Recognizing a loop surface on the Paenibacillus exosporium leader peptide

The site considered here, on the exosporium leader peptide of Paenibacillus, is built almost entirely from loops. Prolines and aromatic rings lie among acidic side chains and exposed backbone groups, so a binder must cover nonpolar surface while leaving the polar groups beside it either paired or in water. The binder is an 89-residue miniprotein that meets the site mainly with its β-strands.

Target sequence: MPIQFLDSRISVHSNDFGGSEPLDNLPILIGDIGLQVLGAIPLNTSNVRVALTGTAVIDFAPAVEPEEGILDPTVVTLTIERGGDGTAGTGVMILNQQFNIYRWSTLFPISVSAGDFPPAADVLGQQIRYTLFIATDGYFSLVLAGPAVFNGIASAGST

Starting binder sequence: DYNIMFRGFEIIEIKEDEDELYFRLVTNLAGEQIRVPAMISRKGRLYINAHSESEEAAQKLKELLKSNFPEAEVRVVKKGDYYFISLKL

Computed backbone of the complex, before any changes:
């Protein structure tokens, strides 16, 4: 059986730079796609794979800058979930990636690449939701400067 | 006593990491609940950073911060639809 293409989806939160959307410890939804997997049913219901990519550019917010050159970095977290209702923590986490943001640079590009093998029960639902969230637990103001983009491709087939 | 230091705020979390202290503060100003992260650095300096979509709330937060920390540098900067409030002491 040849590998079967199922679907490709793109979520564009921001396609330009210069954004000022603030980040904090409450996760923000920055990617949301629904991959159509009906074509895998019934022959490949247990043989679906999903490739996911997400990017974001982070900057420091307008703030009074610390003068300490050796402060701990600010941590930004990208999380990908399968399923859920679009609220962080309601889906199954398939990626949790942390990034250290240091004050000696600006416009920090961060990116993730993930793979998922959804269970047959999710495939039988014919559409599988994937969401990308961004949060920081840092105490220095960060913004989502943009761009911020999330893409997914679903395919099926056994090896 | 951190409740005295942060008068006018509710402290929802204190997190210690060796020599650094992190605070998650909350206050209500101009009808808005404002989340206010704060840190005391390894060198003992206080840093506070917050944001709001409301200019009135941002200016009231600046006043509250100056009341608690009269010697502090407090700044409000607008960028896009957001007002960023920061303190260094």
């Amino acid at each position: 059986m040849p590998i079967q293409f199922l679907d490709s989806r793109i979520s564009v939160h921001s396609n330009d730079f210069g954004g000022s959307e603030p980040l904090d410890n409450l996760p923000i939804l920055i990617g949301d796609i629904g991959l159509q997997v009906l074509g895998a049913i019934p022959l490949n219901t247990s043989n679906v794979r999903v490739a996911l990519t997400g990017t974001a550019v982070i900057d420091f917010a307008p703030a009074v800058e610390p003068e300490e050159g050796i402060l701990d970095p600010t941590v930004v977290t990208l999380t990908i979930e399968r399923g859920g209702d679009g609220t962080a923590g309601t889906g199954v986490m398939i990626l949790n990636q942390q990034f250290n943001i240091y004050r000696w640079s600006t416009l920090f590009p961060i990116s993730v690449s993930a793979g998922d093998f959804p269970p047959a029960a999710d495939v039988l639902g014919q559409q599988i939701r994937y969401t990308l969230f961004i949060a920081t637990d840092g105490y220095f103001s960060l913004v989502l400067a943009g761009p911020a983009v999330f893409n997914g491709i679903a395919s099926a087939g056994s090896t | 006593d951190y409740n005295i230091m942060f008068r006018g705020f509710e402290i929802i979390e204190i997190k210690e990491d060796e020599d650094e202290l992190y605070f998650r503060l909350v206050t209500n100003l101009a009808g808005e609940q404002i989340r206010v992260p704060a840190m005391i650095s390894r060198k003992g300096r206080l840093y506070i950073n917050a944001h709001s979509e409301s200019e009135e709330a941002a200016q009231k937060l600046k006043e509250l911060l100056k009341s608690n920390f009269p010697e502090a540098e407090v700044r409000v900067v607008k960028k896009g639809d957001y007002y960023f409030i920061s303190l260094k002491l």

All structures here are computer models, and every outcome is a prediction drawn from them rather than a measurement. Each trial mutates the incumbent, the best design up to that point, and is compared with it.

Trial 1 combines H51N and K79Y. H51, on strand 4, rests against target P22, while K79, on strand 5, touches target S20 and P62 and makes a backbone hydrogen bond to S20. The variant comes out about level in the prediction, and the starting design stays. Both replacements keep these contacts, which suggests that neither original side chain is uniquely suited to its place.

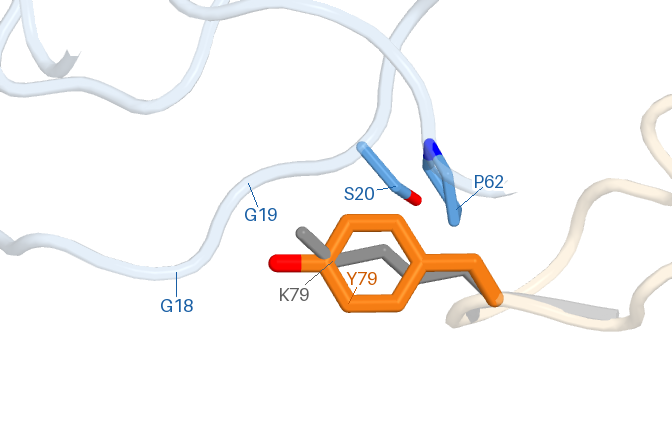
K79Y beside target G18, G19, S20 and P62, with the old side chain in gray, the new one in orange and target residues in blue. These views use one predicted model apiece and draw its polar contacts as dashes; some don't hold up in repeat predictions, and the text doesn't count them.

Trial 2 pairs K79N with Y82E, changing the same lysine and a strand 6 tyrosine that covers target S20, E21 and P22. The variant is predicted to bind far more weakly. It cannot be placed reliably on the target, so its contacts are unknown. Trading a ring for a carboxylate near target E21 could cost packing and add repulsion, although K79N may share the blame.

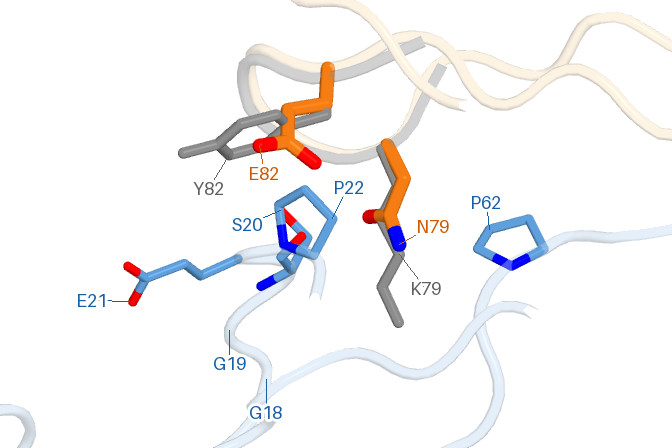
K79N and Y82E, laid onto the earlier design's pose, near target S20, E21, P22 and P62.

Trial 3 makes Y22K on strand 2, where the tyrosine lies against target Y139. This design comes out ahead in the prediction and becomes the incumbent. The lysine still touches Y139 and adds a hydrogen bond to the backbone of target P73, while binder D17 and E18 gain contacts with target D72. Its flexible chain probably preserves packing while delivering a donor to the backbone, enough to outweigh the positive charge of nearby target R103.

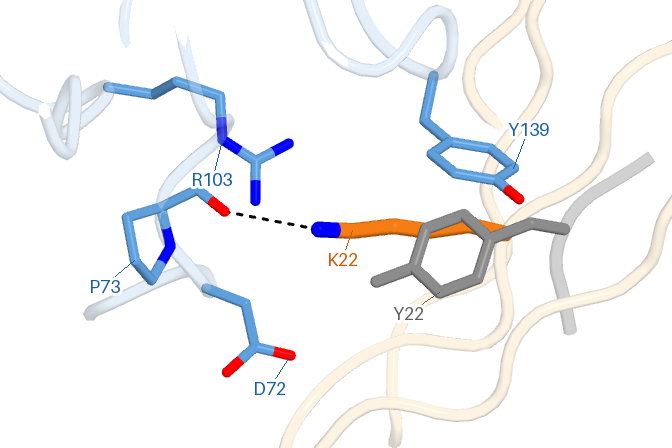
Y22K among target D72, P73, R103 and Y139.

Trial 4 introduces E13R and F84P. On strand 1, E13 hydrogen-bonds to target Y139; on strand 6, F84 sits against target S20, A61, P62 and V143. The pair falls far behind in the prediction, with no dependable model of the complex. Proline would remove a broad nonpolar contact and, lacking an amide hydrogen, could disrupt the strand. The charge reversal at binder position 13 may also contribute.

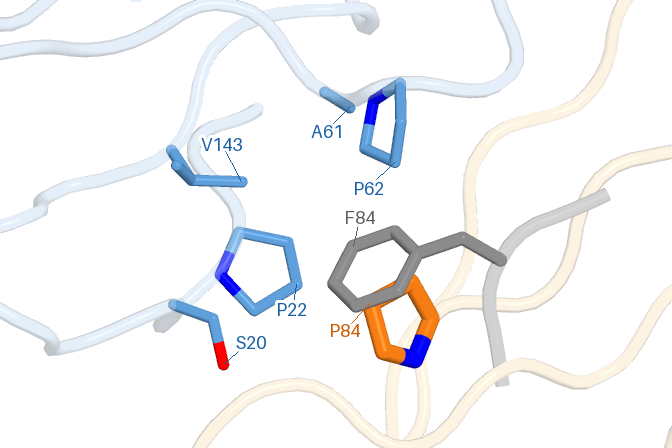
F84P with target S20, P22, A61, P62 and V143.

Trial 5 brings together D19N and Y82W. Loop residue D19 touches target D72 and makes a backbone hydrogen bond to it, holding two acids close, while Y82 spans target S20 to P22. The variant is predicted to bind more tightly, and both mutations are carried forward. N19 has no persistent partner in this model, W82 settles on target P22, and binder Y47 gains a hydrogen bond to the backbone of target E67. Relief of repulsion and a broader ring against proline are both plausible causes, which this trial cannot separate.

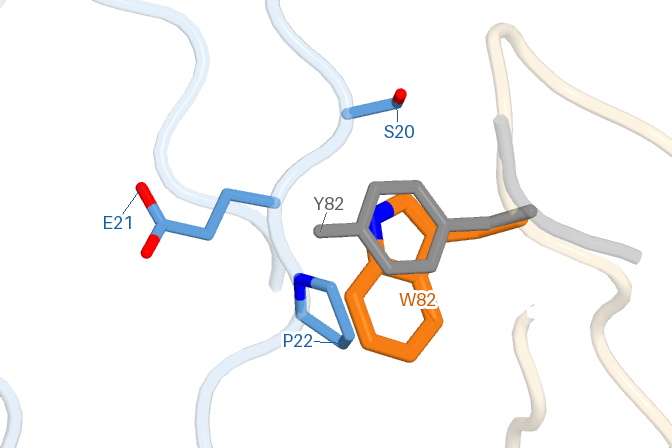
Y82W next to target S20, E21 and P22.

Trial 6 tests R24Y with Y47F. R24, on strand 2, touches target N25 and hydrogen-bonds to Y139 and the D137 backbone. Y47, on strand 4, contacts target P66, I70 and F140 and bonds to the E67 backbone. Predicted binding is much weaker. Y24 retains only target N25, F47 lies against target E67 and I70, and neither forms a hydrogen bond across the interface. Binder N49 also loses its bond to the target Y139 backbone. Nonpolar contact seems a poor substitute for this polar network, though either mutation could dominate.

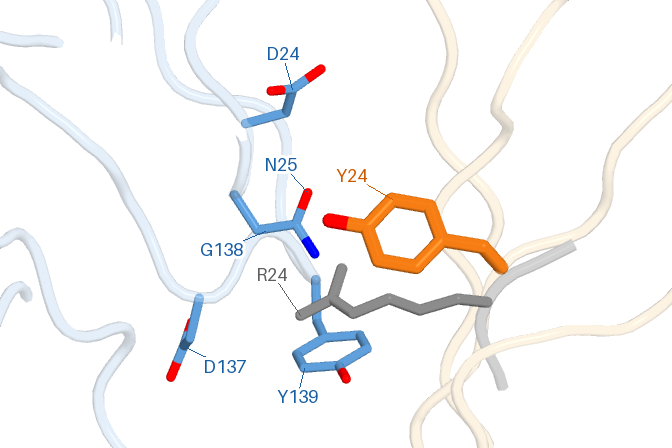
R24Y near target D24, N25, D137, G138 and Y139.

Trial 7 makes M39L on strand 3 and K88R on strand 6. M39 touches target F140, and K88 lies on target V64 while bonding to the E65 backbone. The prediction is essentially unchanged, and the incumbent stays. Leucine contacts target Y139 instead, and arginine repeats the lysine's interactions, so each appears to supply equivalent chemistry.

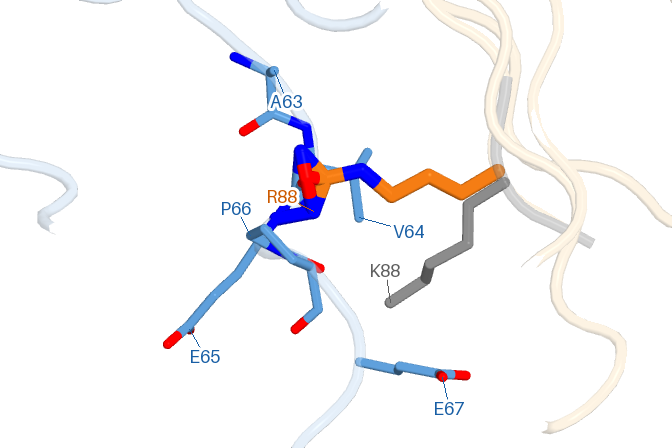
K88R alongside target A63, V64, E65, P66 and E67.

Trial 8 introduces K22F and E73F. In the incumbent, K22 leans on target Y139 and loop residue E73 on target V64. The variant comes out behind in the prediction. Each phenylalanine keeps the same neighbor, but binder Y47 and N49 lose contact with target F140. A preference for lysine over a ring at position 22 would agree with trial 3, although E73F could also account for the decline.

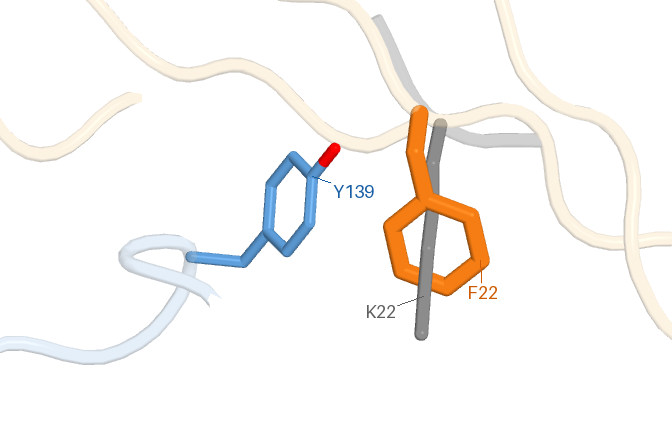
K22F beside target Y139.

Trial 9 makes R35Y alone. This strand 3 arginine forms a salt bridge with target D24 and rests against L26. The mutant is predicted to bind more weakly. Tyrosine holds neither partner, and new contacts between binder R75 and target A63 do not compensate. The likely lesson is that this acidic spot calls for a long, positively charged side chain.

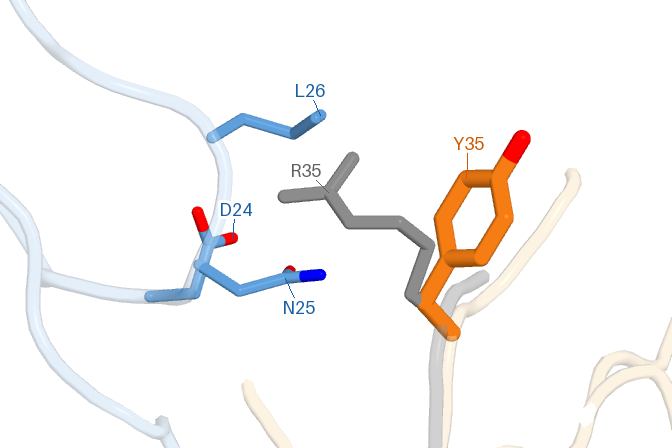
R35Y with target D24, N25 and L26.

Trial 10 reverses a charge with E73K, at the loop position touching target V64. It comes out behind in the prediction. The lysine forms a salt bridge with target E65, yet both it and binder S86 lose contact with V64. An ion pair must pay for shedding water, and this one may be worth less than the packing given up.

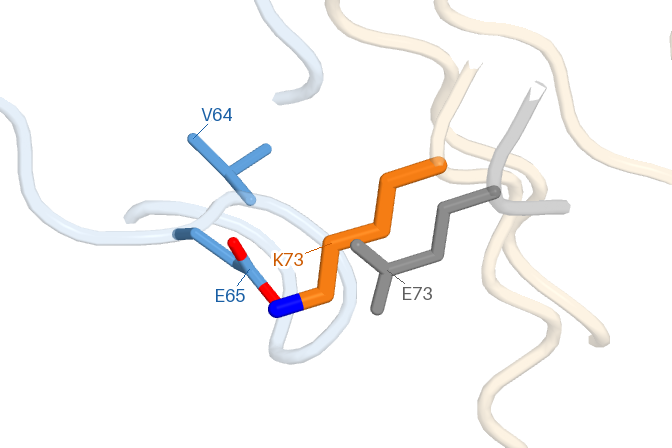
E73K near target V64 and E65.

Trial 11 makes D17T at a loop residue with no lasting target contact in the incumbent. Predicted binding is about the same, and the mutation is not kept. Threonine hydrogen-bonds to target D72, and binder K22 forms a salt bridge with that acid, while binder N49 loses contact with target F140. These changes may offset one another.

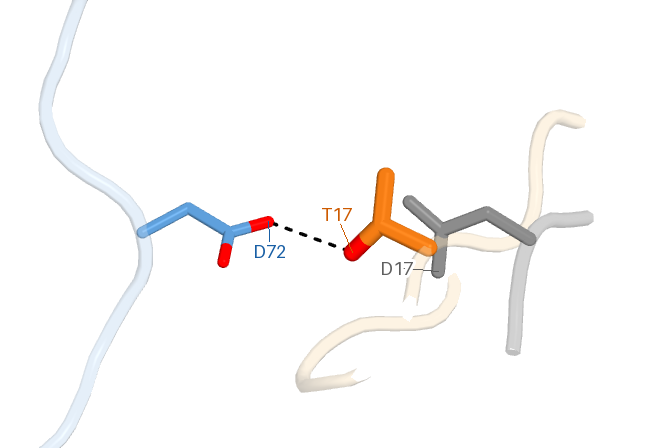
D17T beside target D72.

Trial 12 combines R42E and V77L. Loop residue R42 only grazes target D72, and V77, on strand 5, meets target P62. The variant draws level in the prediction, leaving the incumbent in place. E42 has no stable partner, leucine reaches target A63 as well as P62, and binder Y47 loses its bond to the target E67 backbone. Position 42 appears peripheral, and position 77 seems to accept a larger aliphatic group.

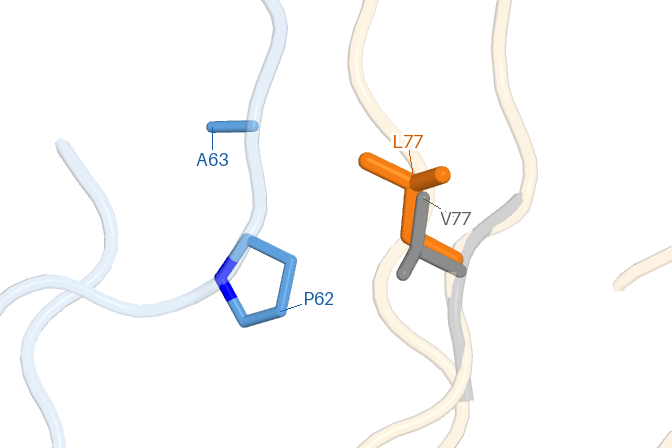
V77L against target P62 and A63.

Trial 13 pairs P37V with S86F. P37, on strand 3, lies against target G138 and Y139; S86, on strand 6, touches target A63 and V64 and bonds to the V64 backbone. The variant is predicted to bind far more weakly. Both new residues keep the same neighbors, but the serine's hydrogen bond is gone, as is the salt bridge from binder R45 to target E67. A bulky ring at position 86 may displace this target loop, though a contribution from valine cannot be excluded.

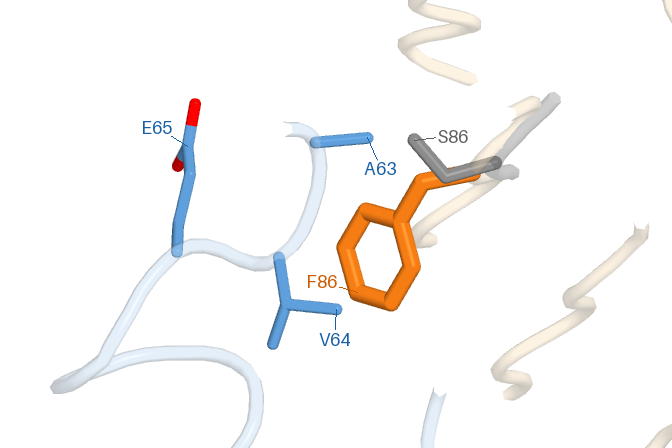
S86F next to target A63, V64 and E65.

Trial 14 tests P37K and R75E, replacing the proline on target G138 and Y139 and a strand 5 arginine on target V64. The prediction shows no clear change, and neither is kept. K37 maintains contact with target Y139, while E75 merely brushes target P62. Binder R24 gains a salt bridge with target D24, perhaps balancing packing lost elsewhere.

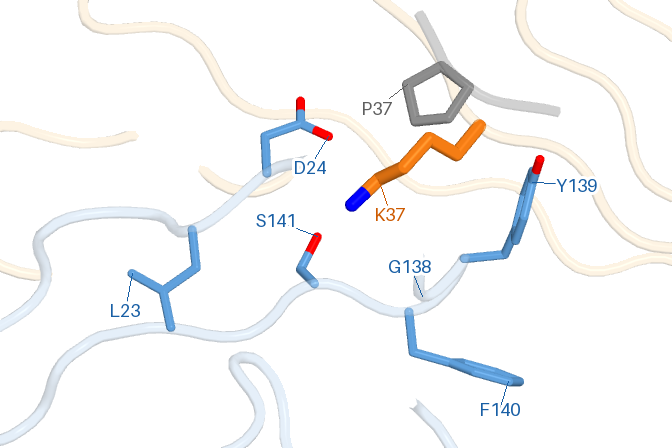
P37K among target L23, D24, G138, Y139, F140 and S141.

Trial 15 joins D17T to P37G. D17 has no regular partner, and P37 still sits on target G138 and Y139. This variant comes out ahead in the prediction and becomes the incumbent. T17 hydrogen-bonds to target D72, while glycine scarcely reaches the proline's former neighbors. Binder E13 and K15 now engage target Y139, although some contacts with target P66 and E67 lapse. Since D17T alone is neutral, P37G appears to make the difference, at least alongside threonine. Removing the side chain may let the target loop settle differently on the sheet.

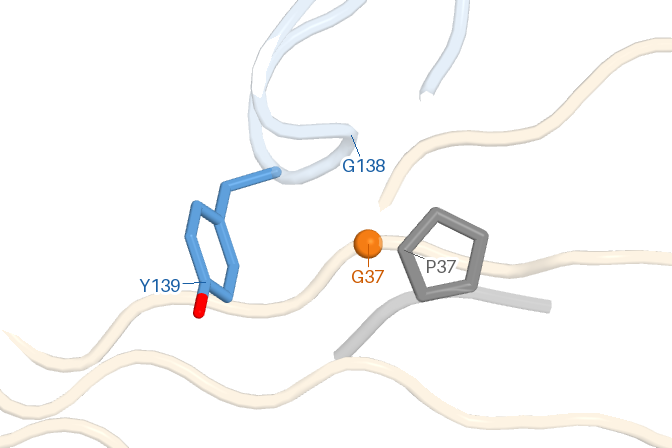
P37G beside target G138 and Y139.

Trial 16 makes R24P and M39G. R24 lies across target N25, G138 and Y139, and M39 against target R103, Y139 and F140. The pair comes out far behind in the prediction. P24 touches only target F140, G39 hardly meets Y139, and binder E13, K15 and T17 lose contacts gained in the previous trial. The probable cause is loss of the surface around target Y139, possibly compounded by proline distorting strand 2.

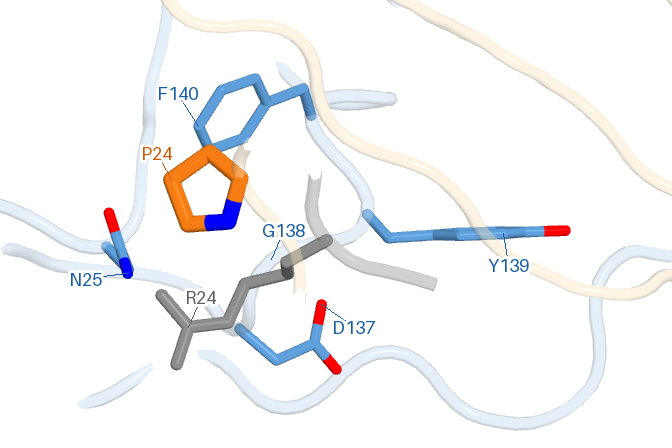
R24P with target N25, D137, G138, Y139 and F140.

The best design overall is that of trial 15, which carries D17T, D19N, Y22K, P37G and Y82W. It comes out far ahead of the starting design in the prediction, and its interface is modelled with confidence.

Final binder sequence: DYNIMFRGFEIIEIKETENELKFRLVTNLAGEQIRVGAMISRKGRLYINAHSESEEAAQKLKELLKSNFPEAEVRVVKKGDWYFISLKL

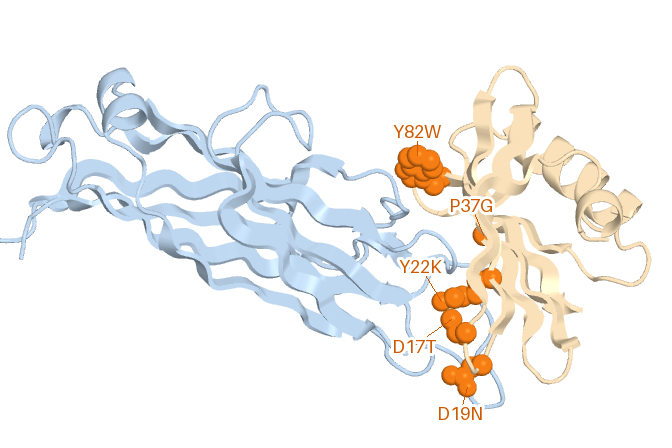
The whole final complex, with the target in pale blue, the binder in pale orange and the side chains that differ from the start as orange spheres.

The predictions favor a binder that surrounds target Y139 and F140 with long side chains and hydrogen-bonding groups: E13, K15, K22, R24 and N49, with methionine or leucine at 39. Glycine at binder position 37 is favored in company with T17. Binder R35 supplies the countercharge for target D24. The aromatic binder residues W82 and F84 cover the patch formed by target P22, A61, P62 and V143, with an aliphatic residue at 77 alongside. Near target D72, the preferred design has neutral polar residues at 17 and 19, and along target A63 to E67 it keeps the hydroxyl-bearing S86 and Y47. Binder positions 42, 51, 75 and 88 accept the replacements tried.

The predictions disfavor tyrosine at binder position 35 and lysine at 73. On the less direct evidence of paired mutations, they also argue against proline at strand positions 24 and 84, an acid at 82, glycine at 39, loss of the hydroxyl at 47, and aromatic rings at 22, 24, 73 or 86. A new salt bridge or hydrogen bond is not enough to ensure tighter predicted binding, and each should be weighed against the contacts lost elsewhere on these loops.